# Designing a minibinder against a Micromonospora YbaB/EbfC family protein

The site on this YbaB/EbfC family DNA-binding protein from Micromonospora posed a problem of mixed chemistry. Leucines and a tryptophan lay among charged side chains on a long helix, with another helix nearby, so a binder had to cover greasy surface without stranding charges away from water.

Target sequence: MWADDAALDAAERRLDEWESSLAERAERARTLSTTMRNLTGTARNADRTVEVTVDSTGLLIDLKLDEGTRQQPATHTARQILETTADARADLLRQVTAAAEETLGDDASAQAIIDSYRSRLLPDRGSNDARR

Starting 70-residue minibinder: SILDRLLEFAEELFEMIKNGEMTPDEALEIIEDAFDYALVHNPDIDFESIRRVAKRVRREFKRVIRELRR

Predicted complex (target, then binder):
């Protein structure tokens, strides 16, 4: 015995309210899941010669190269593509973060989803120096 | 399955309540968050199956609350 009846009554009411809200919570979750699945990340490099689009899993699905890239070494263009792809994945993560926070509002739930996406999109590169 | 894991998780929280390691209010908040997370990551789960598990969790939770009143 470790709580008074008023506290137990409040917990019981909250439990009933949670169970009765389940259909609404499920619809909200389905909407968020659909939103995240349909998101794409897009980025352009500084001189705007490369544009990359990634899907919600971080997979490159579109690449636009300016004709001027033909005037530079292929290794330079390859580096630009890799850097721009990383930027597109960061853009995707920003959108996921905004959607999760807007929909769930709960820091613990939203953060768990955000961390899941961060892990998939930005594989471990050592310590987490970037204080973003 | 994710539904089996949710039920097992809730049952672990019930034991923590019974042992005085967690308040009912704290456990409920954790359960609510766990269900929300599972729903987002499993949008194709049949809602009746989710509701059935939630009703079982509600029933078992009320049983724990009755024990605390004694």
């Amino acid at each position: 015995m470790w709580a008074d009846d008023a506290a137990l009554d409040a917990a019981e009411r909250r439990l009933d309210e949670w169970e009765s809200s389940l259909a609404e919570r499920a619809e909200r979750a389905r909407t968020l899941s659909t939103t995240m699945r349909n998101l794409t990340g897009t980025a352009r490099n500084a001189d705007r010669t490369v544009e990359v689009t990634v899907d919600s899993t971080g997979l490159l699905i579109d690449l636009k190269l300016d004709e001027g890239t033909r005037q530079q070494p292929a290794t330079h263009t390859a580096r630009q593509i890799l850097e721009t792809t990383a930027d597109a994945r960061a853009d995707l993560l920003r959108q996921v973060t905004a959607a999760a926070e807007e929909t769930l509002g709960d820091d613990a739930s939203a953060q768990a989803i955000i961390d899941s996406y961060r892990s998939r999109l930005l594989p471990d590169r050592g310590s987490n120096d970037a204080r973003r | 399955s994710i539904l089996d894991r949710l039920l097992e998780f809730a049952e672990e929280l019930f034991e923590m309540i019974k042992n005085g390691e967690m308040t009912p209010d704290e456990a409920l908040e954790i359960i609510e968050d766990a269900f929300d997370y599972a729903l987002v990551h499993n949008p194709d789960i049949d809602f009746e199956s989710i509701r059935r598990v939630a009703k079982r969790v509600r029933r078992e939770f009320k049983r724990v609350i009755r024990e605390l009143r004694r």

All structures and effects on binding were computed with a predictive model, not measured. Each step made changes to the best design so far.

1. The first step was E29W+A54F+R69F. Binder Glu29, on helix 2, grazed target Arg14. On helix 3, Ala54 lay against target Trp18, and Arg69 touched target Leu8 and paired with Asp9 and Glu12. According to the structural model, the changes greatly decreased binding. Phe69 reached the target's N-terminal residues but made no salt bridges, while Phe54 met target Trp18, Glu19 and Leu22. Lost charge pairing or added bulk could have been responsible.

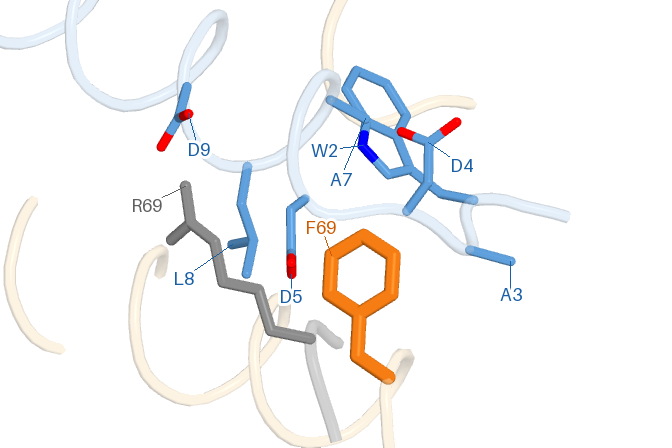
R69F near target Trp2, Leu8 and Asp9, with the old side chain gray, the new one orange and target residues blue. Only one of the repeated predictions is pictured each time, with dashes for its possible hydrogen bonds; only those that persist from model to model count as bonds in the text.

2. Next came I31V+L39M, on helix 2, where Ile31 touched target Trp18 and Leu39 rested on target Arg25 and Ala26. Predicted binding was enhanced, and both changes were kept. Met39 held the same partners, Val31 made no lasting contact, and binder Leu28 and Phe61 reached target Ala11. The helices may have settled together more comfortably.

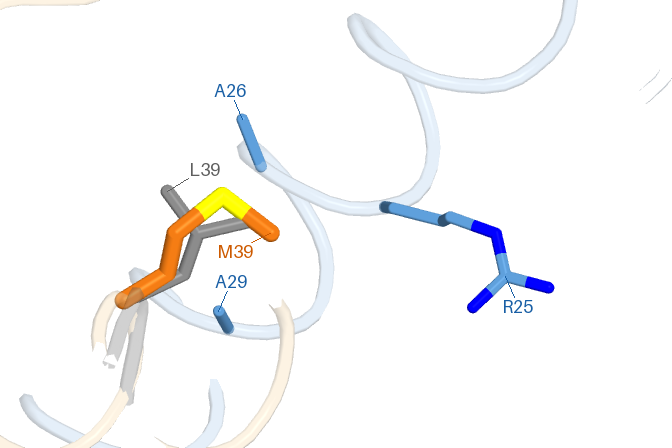
L39M beside target Arg25, Ala26 and Ala29.

3. D33Y+Y37M+R69N altered Asp33, close to like-charged target Asp107; Tyr37, against target Ala112 and Ile113; and Arg69, now paired with target Asp5, Asp9 and Glu12. Per the model, binding moved downward. Tyr33 reached target Ala112 and Met37 retained its neighbours, but Asn69 touched only target Leu8. Losing the salt bridges probably outweighed any relief from repulsion.

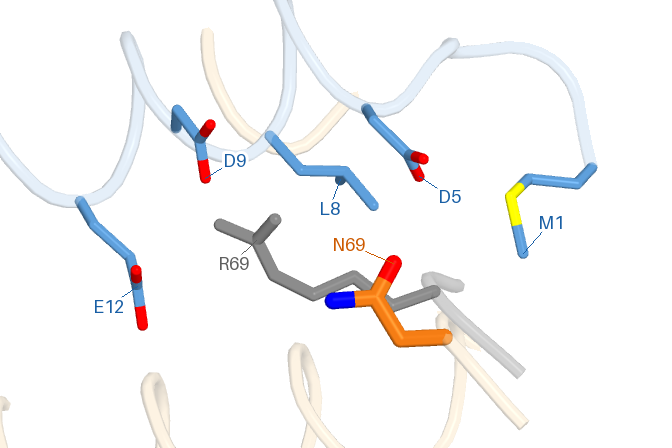
R69N beside target Asp5, Leu8, Asp9 and Glu12.

4. Before E29D+V40T+P43N, binder Glu29 skimmed target Arg14, and Val40 nestled among target Ala29, Leu32 and Ile113. Target Ser33 made a backbone hydrogen bond with that valine and touched the binder's loop residue Pro43. Think of this set as a large downgrade to predicted binding. The binder shifted, leaving Thr40 against target Ala108, although Asp29 gained a salt bridge to target Arg14. Making this nonpolar corner polar plausibly dislodged an anchor.

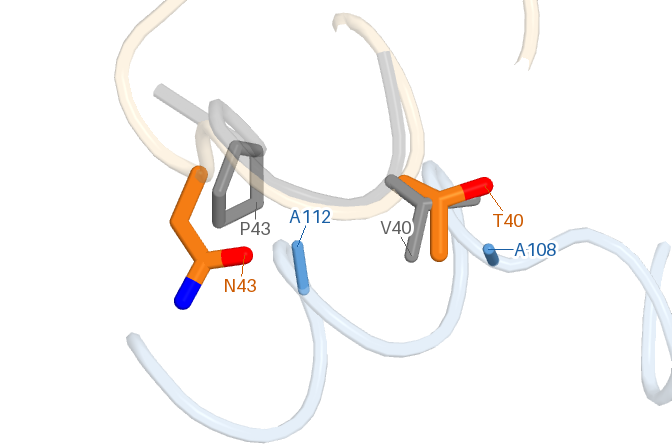
V40T+P43N near target Ala108 and Ala112, with the old binder overlaid on the new pose.

5. E29Q+R69W replaced the binder's glutamate near target Arg14 and its arginine facing the target's acidic cluster. With these in the binder, predicted affinity fell. Gln29 hydrogen-bonded to target Arg14, and Trp69 lay on target Leu8 and Asp9. Aromatic contact apparently could not substitute for complementary charge.

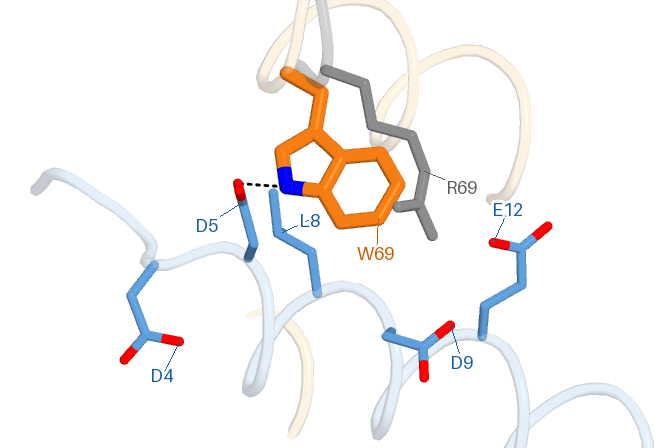
R69W near target Asp5, Leu8, Asp9 and Glu12.

6. E32L+R58K+R69L replaced salt-bridging binder residues: Glu32 paired with target Arg14 and Arg25, Arg58 with target Asp16 and Glu19, and Arg69 with the acidic cluster. This form was predicted to grip the target far less tightly. Lys58 preserved its bridges, whereas Leu32 and Leu69 merely touched target Trp18 and Leu8, respectively. That made the leucines the likelier culprits.

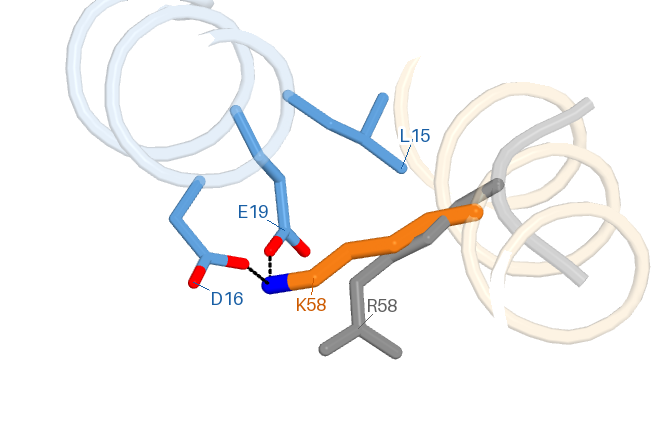
R58K beside target Leu15, Asp16 and Glu19.

7. F47L+R69W changed both ends of helix 3, where Phe47 covered target Leu22, Ala23 and Ala26 and Arg69 engaged the target's acids. According to the model, the pair decreased binding. Leu47 fell short of target Ala26, and Trp69 touched only target Asp5. The missing salt bridges again offered an explanation, so the cost of shrinking Phe47 remained uncertain.

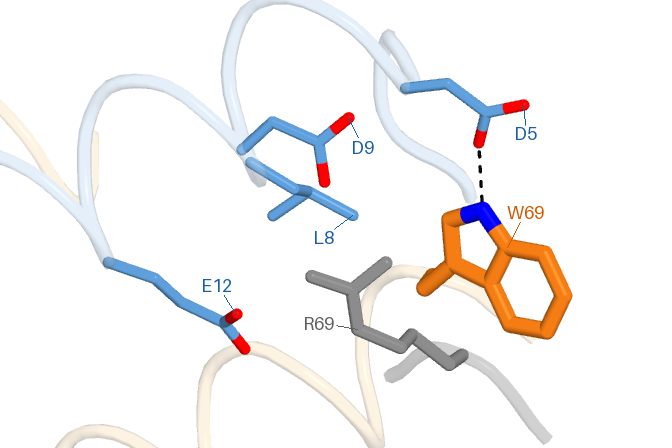
R69W with target Asp5, Leu8, Asp9 and Glu12.

8. Here E32D+A54L+R58K was examined. Binder Glu32 and Ala54 both touched target Trp18, while Glu32 also bridged target Arg14 and Arg25, and binder Arg58 bridged target Asp16 and Glu19. Computed binding was sharply diminished. Asp32 lost target Arg14, Lys58 kept its bridges, and Leu54 extended to target Leu22 and Ala23. As in step 1, a larger residue at 54 touched more surface, but it may have wedged the helices apart.

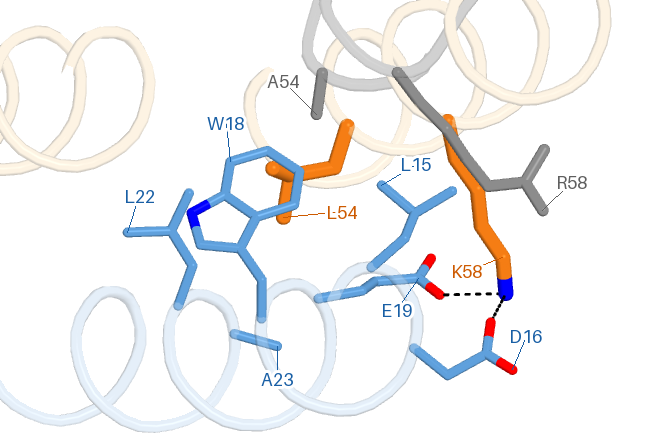
A54L+R58K near target Asp16, Trp18, Glu19 and Leu22.

9. E32Q+D33L+R58K revisited the binder's salt-bridging Glu32 and Arg58, along with Asp33 near target Asp107. Per the model, binding moved upward, and this became the best design so far. Gln32 lost its bridges, but Leu33 settled on target Ser109 and Ala112, and binder Asp36 and Tyr37 gained hydrogen bonds to target Ser109 and Ser116, respectively. Lys58 retained its acidic partners. Trading repulsion for packing at 33 seemed the likeliest benefit, though it was not tested alone.

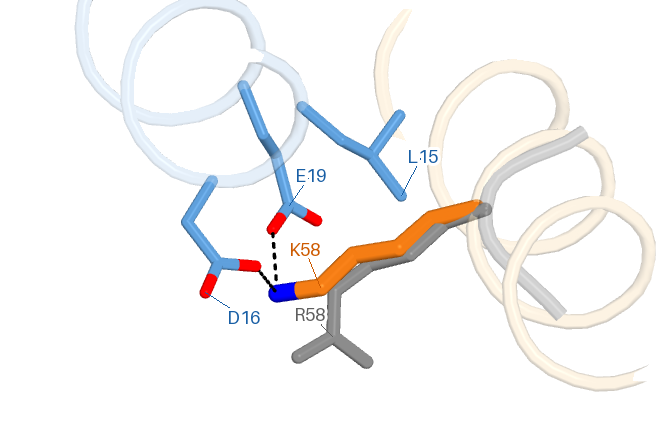
R58K with target Leu15, Asp16 and Glu19.

10. L28V+Q32E+E48K involved Leu28, against target Arg14 and Leu15; Gln32, against target Trp18; and Glu48, which had no regular partner. The set was about neutral for predicted binding and was not kept. Val28 held the same neighbours, and Glu32 regained target Arg14. That salt bridge was perhaps worth little, or was offset by the other changes.

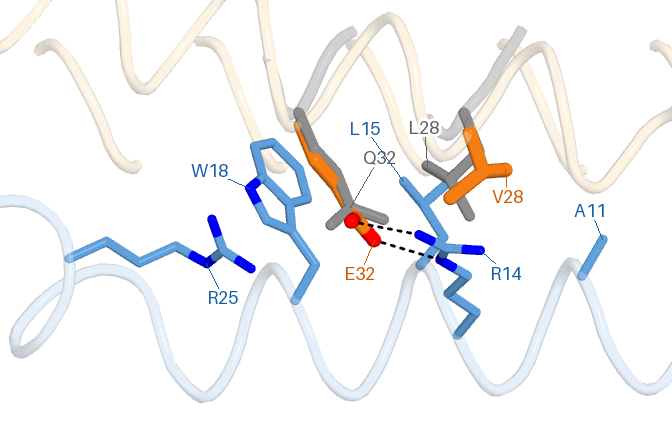
L28V+Q32E beside target Arg14, Leu15 and Trp18.

11. I50L+K58N+K62Y ran along helix 3, where Ile50 touched target Leu22, both lysines paired with target Asp16, and Lys58 also paired with target Glu19. When these went into the binder, modelled affinity dropped. Leu50 lost contact, while Asn58 and Tyr62 made hydrogen bonds in place of salt bridges. Neutral donors probably suited this acidic stretch less well than cations.

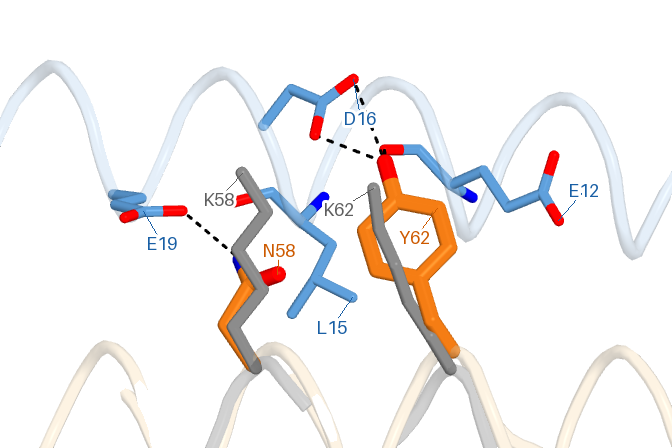
K58N+K62Y beside target Glu12, Leu15, Asp16 and Glu19.

12. E26Q+Q32E+L33V returned to helix 2. Glu26 had no lasting partner, Gln32 touched target Trp18, and Leu33 lay on target Ser109 and Ala112. This form was predicted to grip more tightly and was carried forward. Glu32 bridged to target Arg14, Val33 sat against target Ala108 and Ser109, and Gln26 stayed free. Since Q32E had brought no net gain in step 10, the valine's fit or the charge removed at 26 may have contributed.

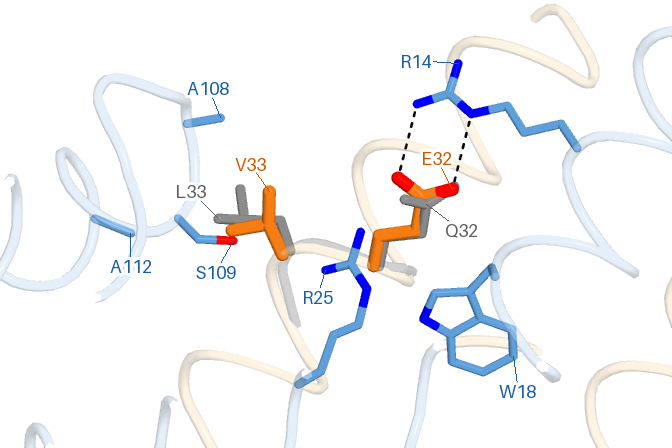
Q32E+L33V near target Arg14, Trp18, Ala108 and Ser109.

13. In A27G+L28V+V53T, only binder Leu28 had steady partners, target Ala11, Arg14 and Leu15. According to the model, binding was essentially unaffected, and the changes were dropped. Val28 lost target Ala11, while Gly27 and Thr53 stayed out of contact. Small gains and losses elsewhere may have cancelled.

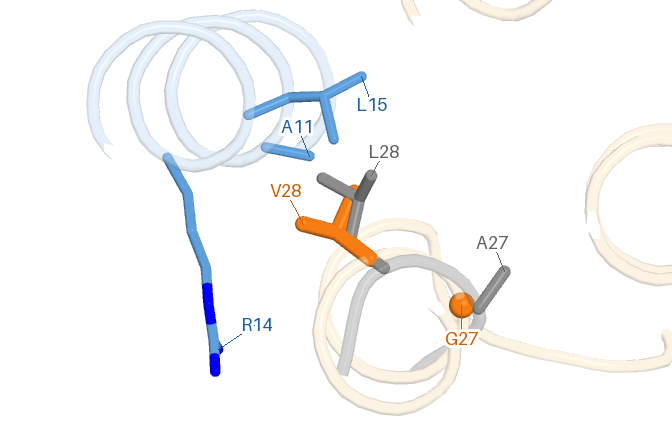
A27G+L28V near target Ala11, Arg14 and Leu15.

14. The next set was M16Q+I17L+H41M. Binder Met16 and Ile17, on helix 1, lay outside the interface, while His41 brushed target Ile113 and Ser116. Computed binding was about the same, so nothing was kept. Met41 leaned on target Ile113 and Tyr117, but binder Glu32 and Asp36 now lay near target Asp106, and that repulsion possibly offset the packing.

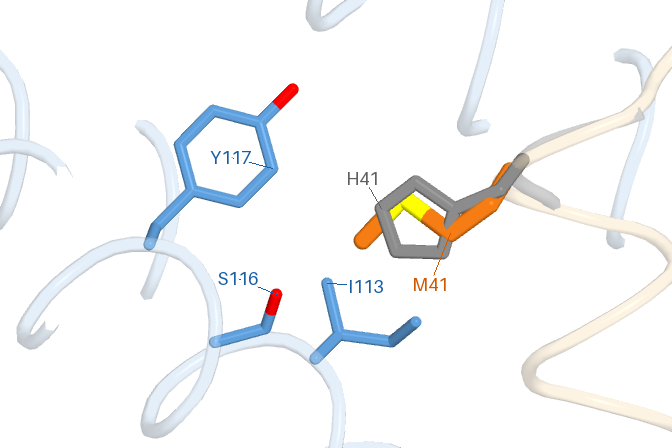
H41M beside target Ile113, Ser116 and Tyr117.

15. L28V+I65L swapped Leu28, on target Ala11, Arg14 and Leu15, and Ile65, on target Leu8 and Glu12. Modelled binding moved neither clearly up nor down, and the best design so far stood. Val28 gave up target Ala11, while Leu65 picked it up in place of target Leu8. These positions seemed to tolerate modest aliphatic reshaping.

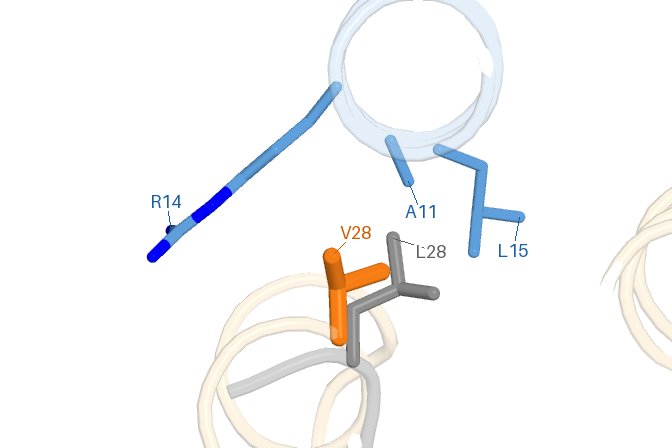
L28V beside target Ala11, Arg14 and Leu15.

16. D44E+R66E+R70Q changed the binder's loop residues Asp44 and Arg70 and its helix 3 residue Arg66, none in steady contact with the target. Think of these as neutral for predicted binding; they were not retained. The replacements also stayed free, though binder Arg69 lost its bridge to target Asp5. Positive charge appeared to matter mainly where it faced the target's acids directly.

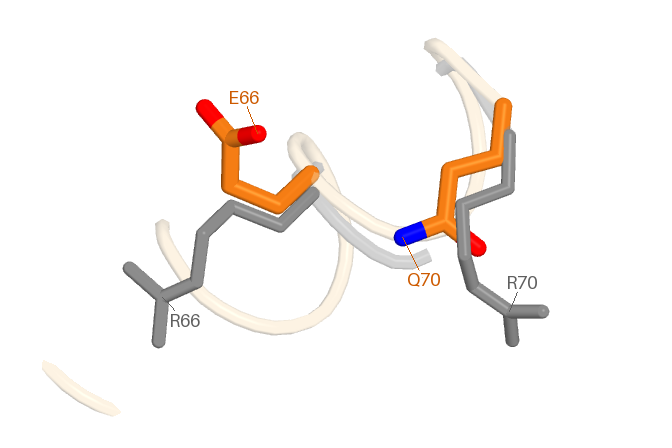
R66E+R70Q, with no target residue close enough to draw.

The best design overall came from step 12. It carried E26Q+I31V+D33V+L39M+R58K relative to the start and was predicted to bind far better, with a confidently modelled interface.

Final sequence: SILDRLLEFAEELFEMIKNGEMTPDQALEIVEVAFDYAMVHNPDIDFESIRRVAKRVKREFKRVIRELRR

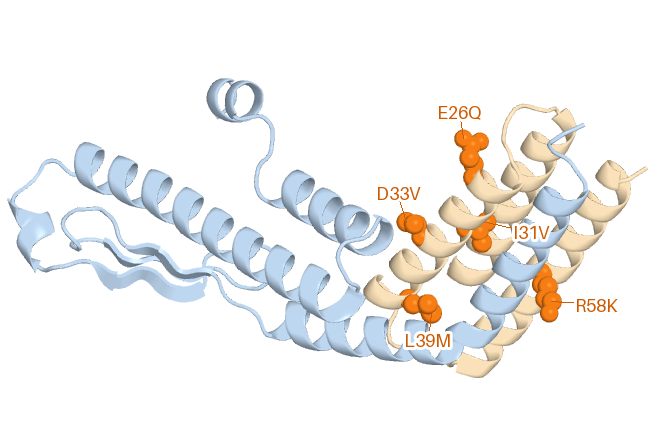
The final complex, with the target pale blue, the binder pale orange and side chains differing from the start as orange spheres.

Because changes always came in groups, the preferences of single positions remained inferences. The predictions favored cations along helix 3: Lys58 and Lys62 facing target Asp16, Lys58 also reaching Glu19, and especially Arg69 facing target Asp5, Asp9 and Glu12. On helix 2 they favored an aliphatic residue at 33 and retained Asp25, Glu32 and Asp36 opposite the target's arginines, though glutamine was tolerated at 32.

Nonpolar binder residues carried much of the rest, with Phe35 and a small Ala54 against target Trp18, Met39 and Phe47 farther along that helix, and Val40 and Pro43 near target Ser33. Positions 28 and 65 accepted similar aliphatic side chains. The predictions argued against neutralizing the interfacial cations, enlarging residue 54, making 40 and 43 polar, or leaving an acid beside target Asp107.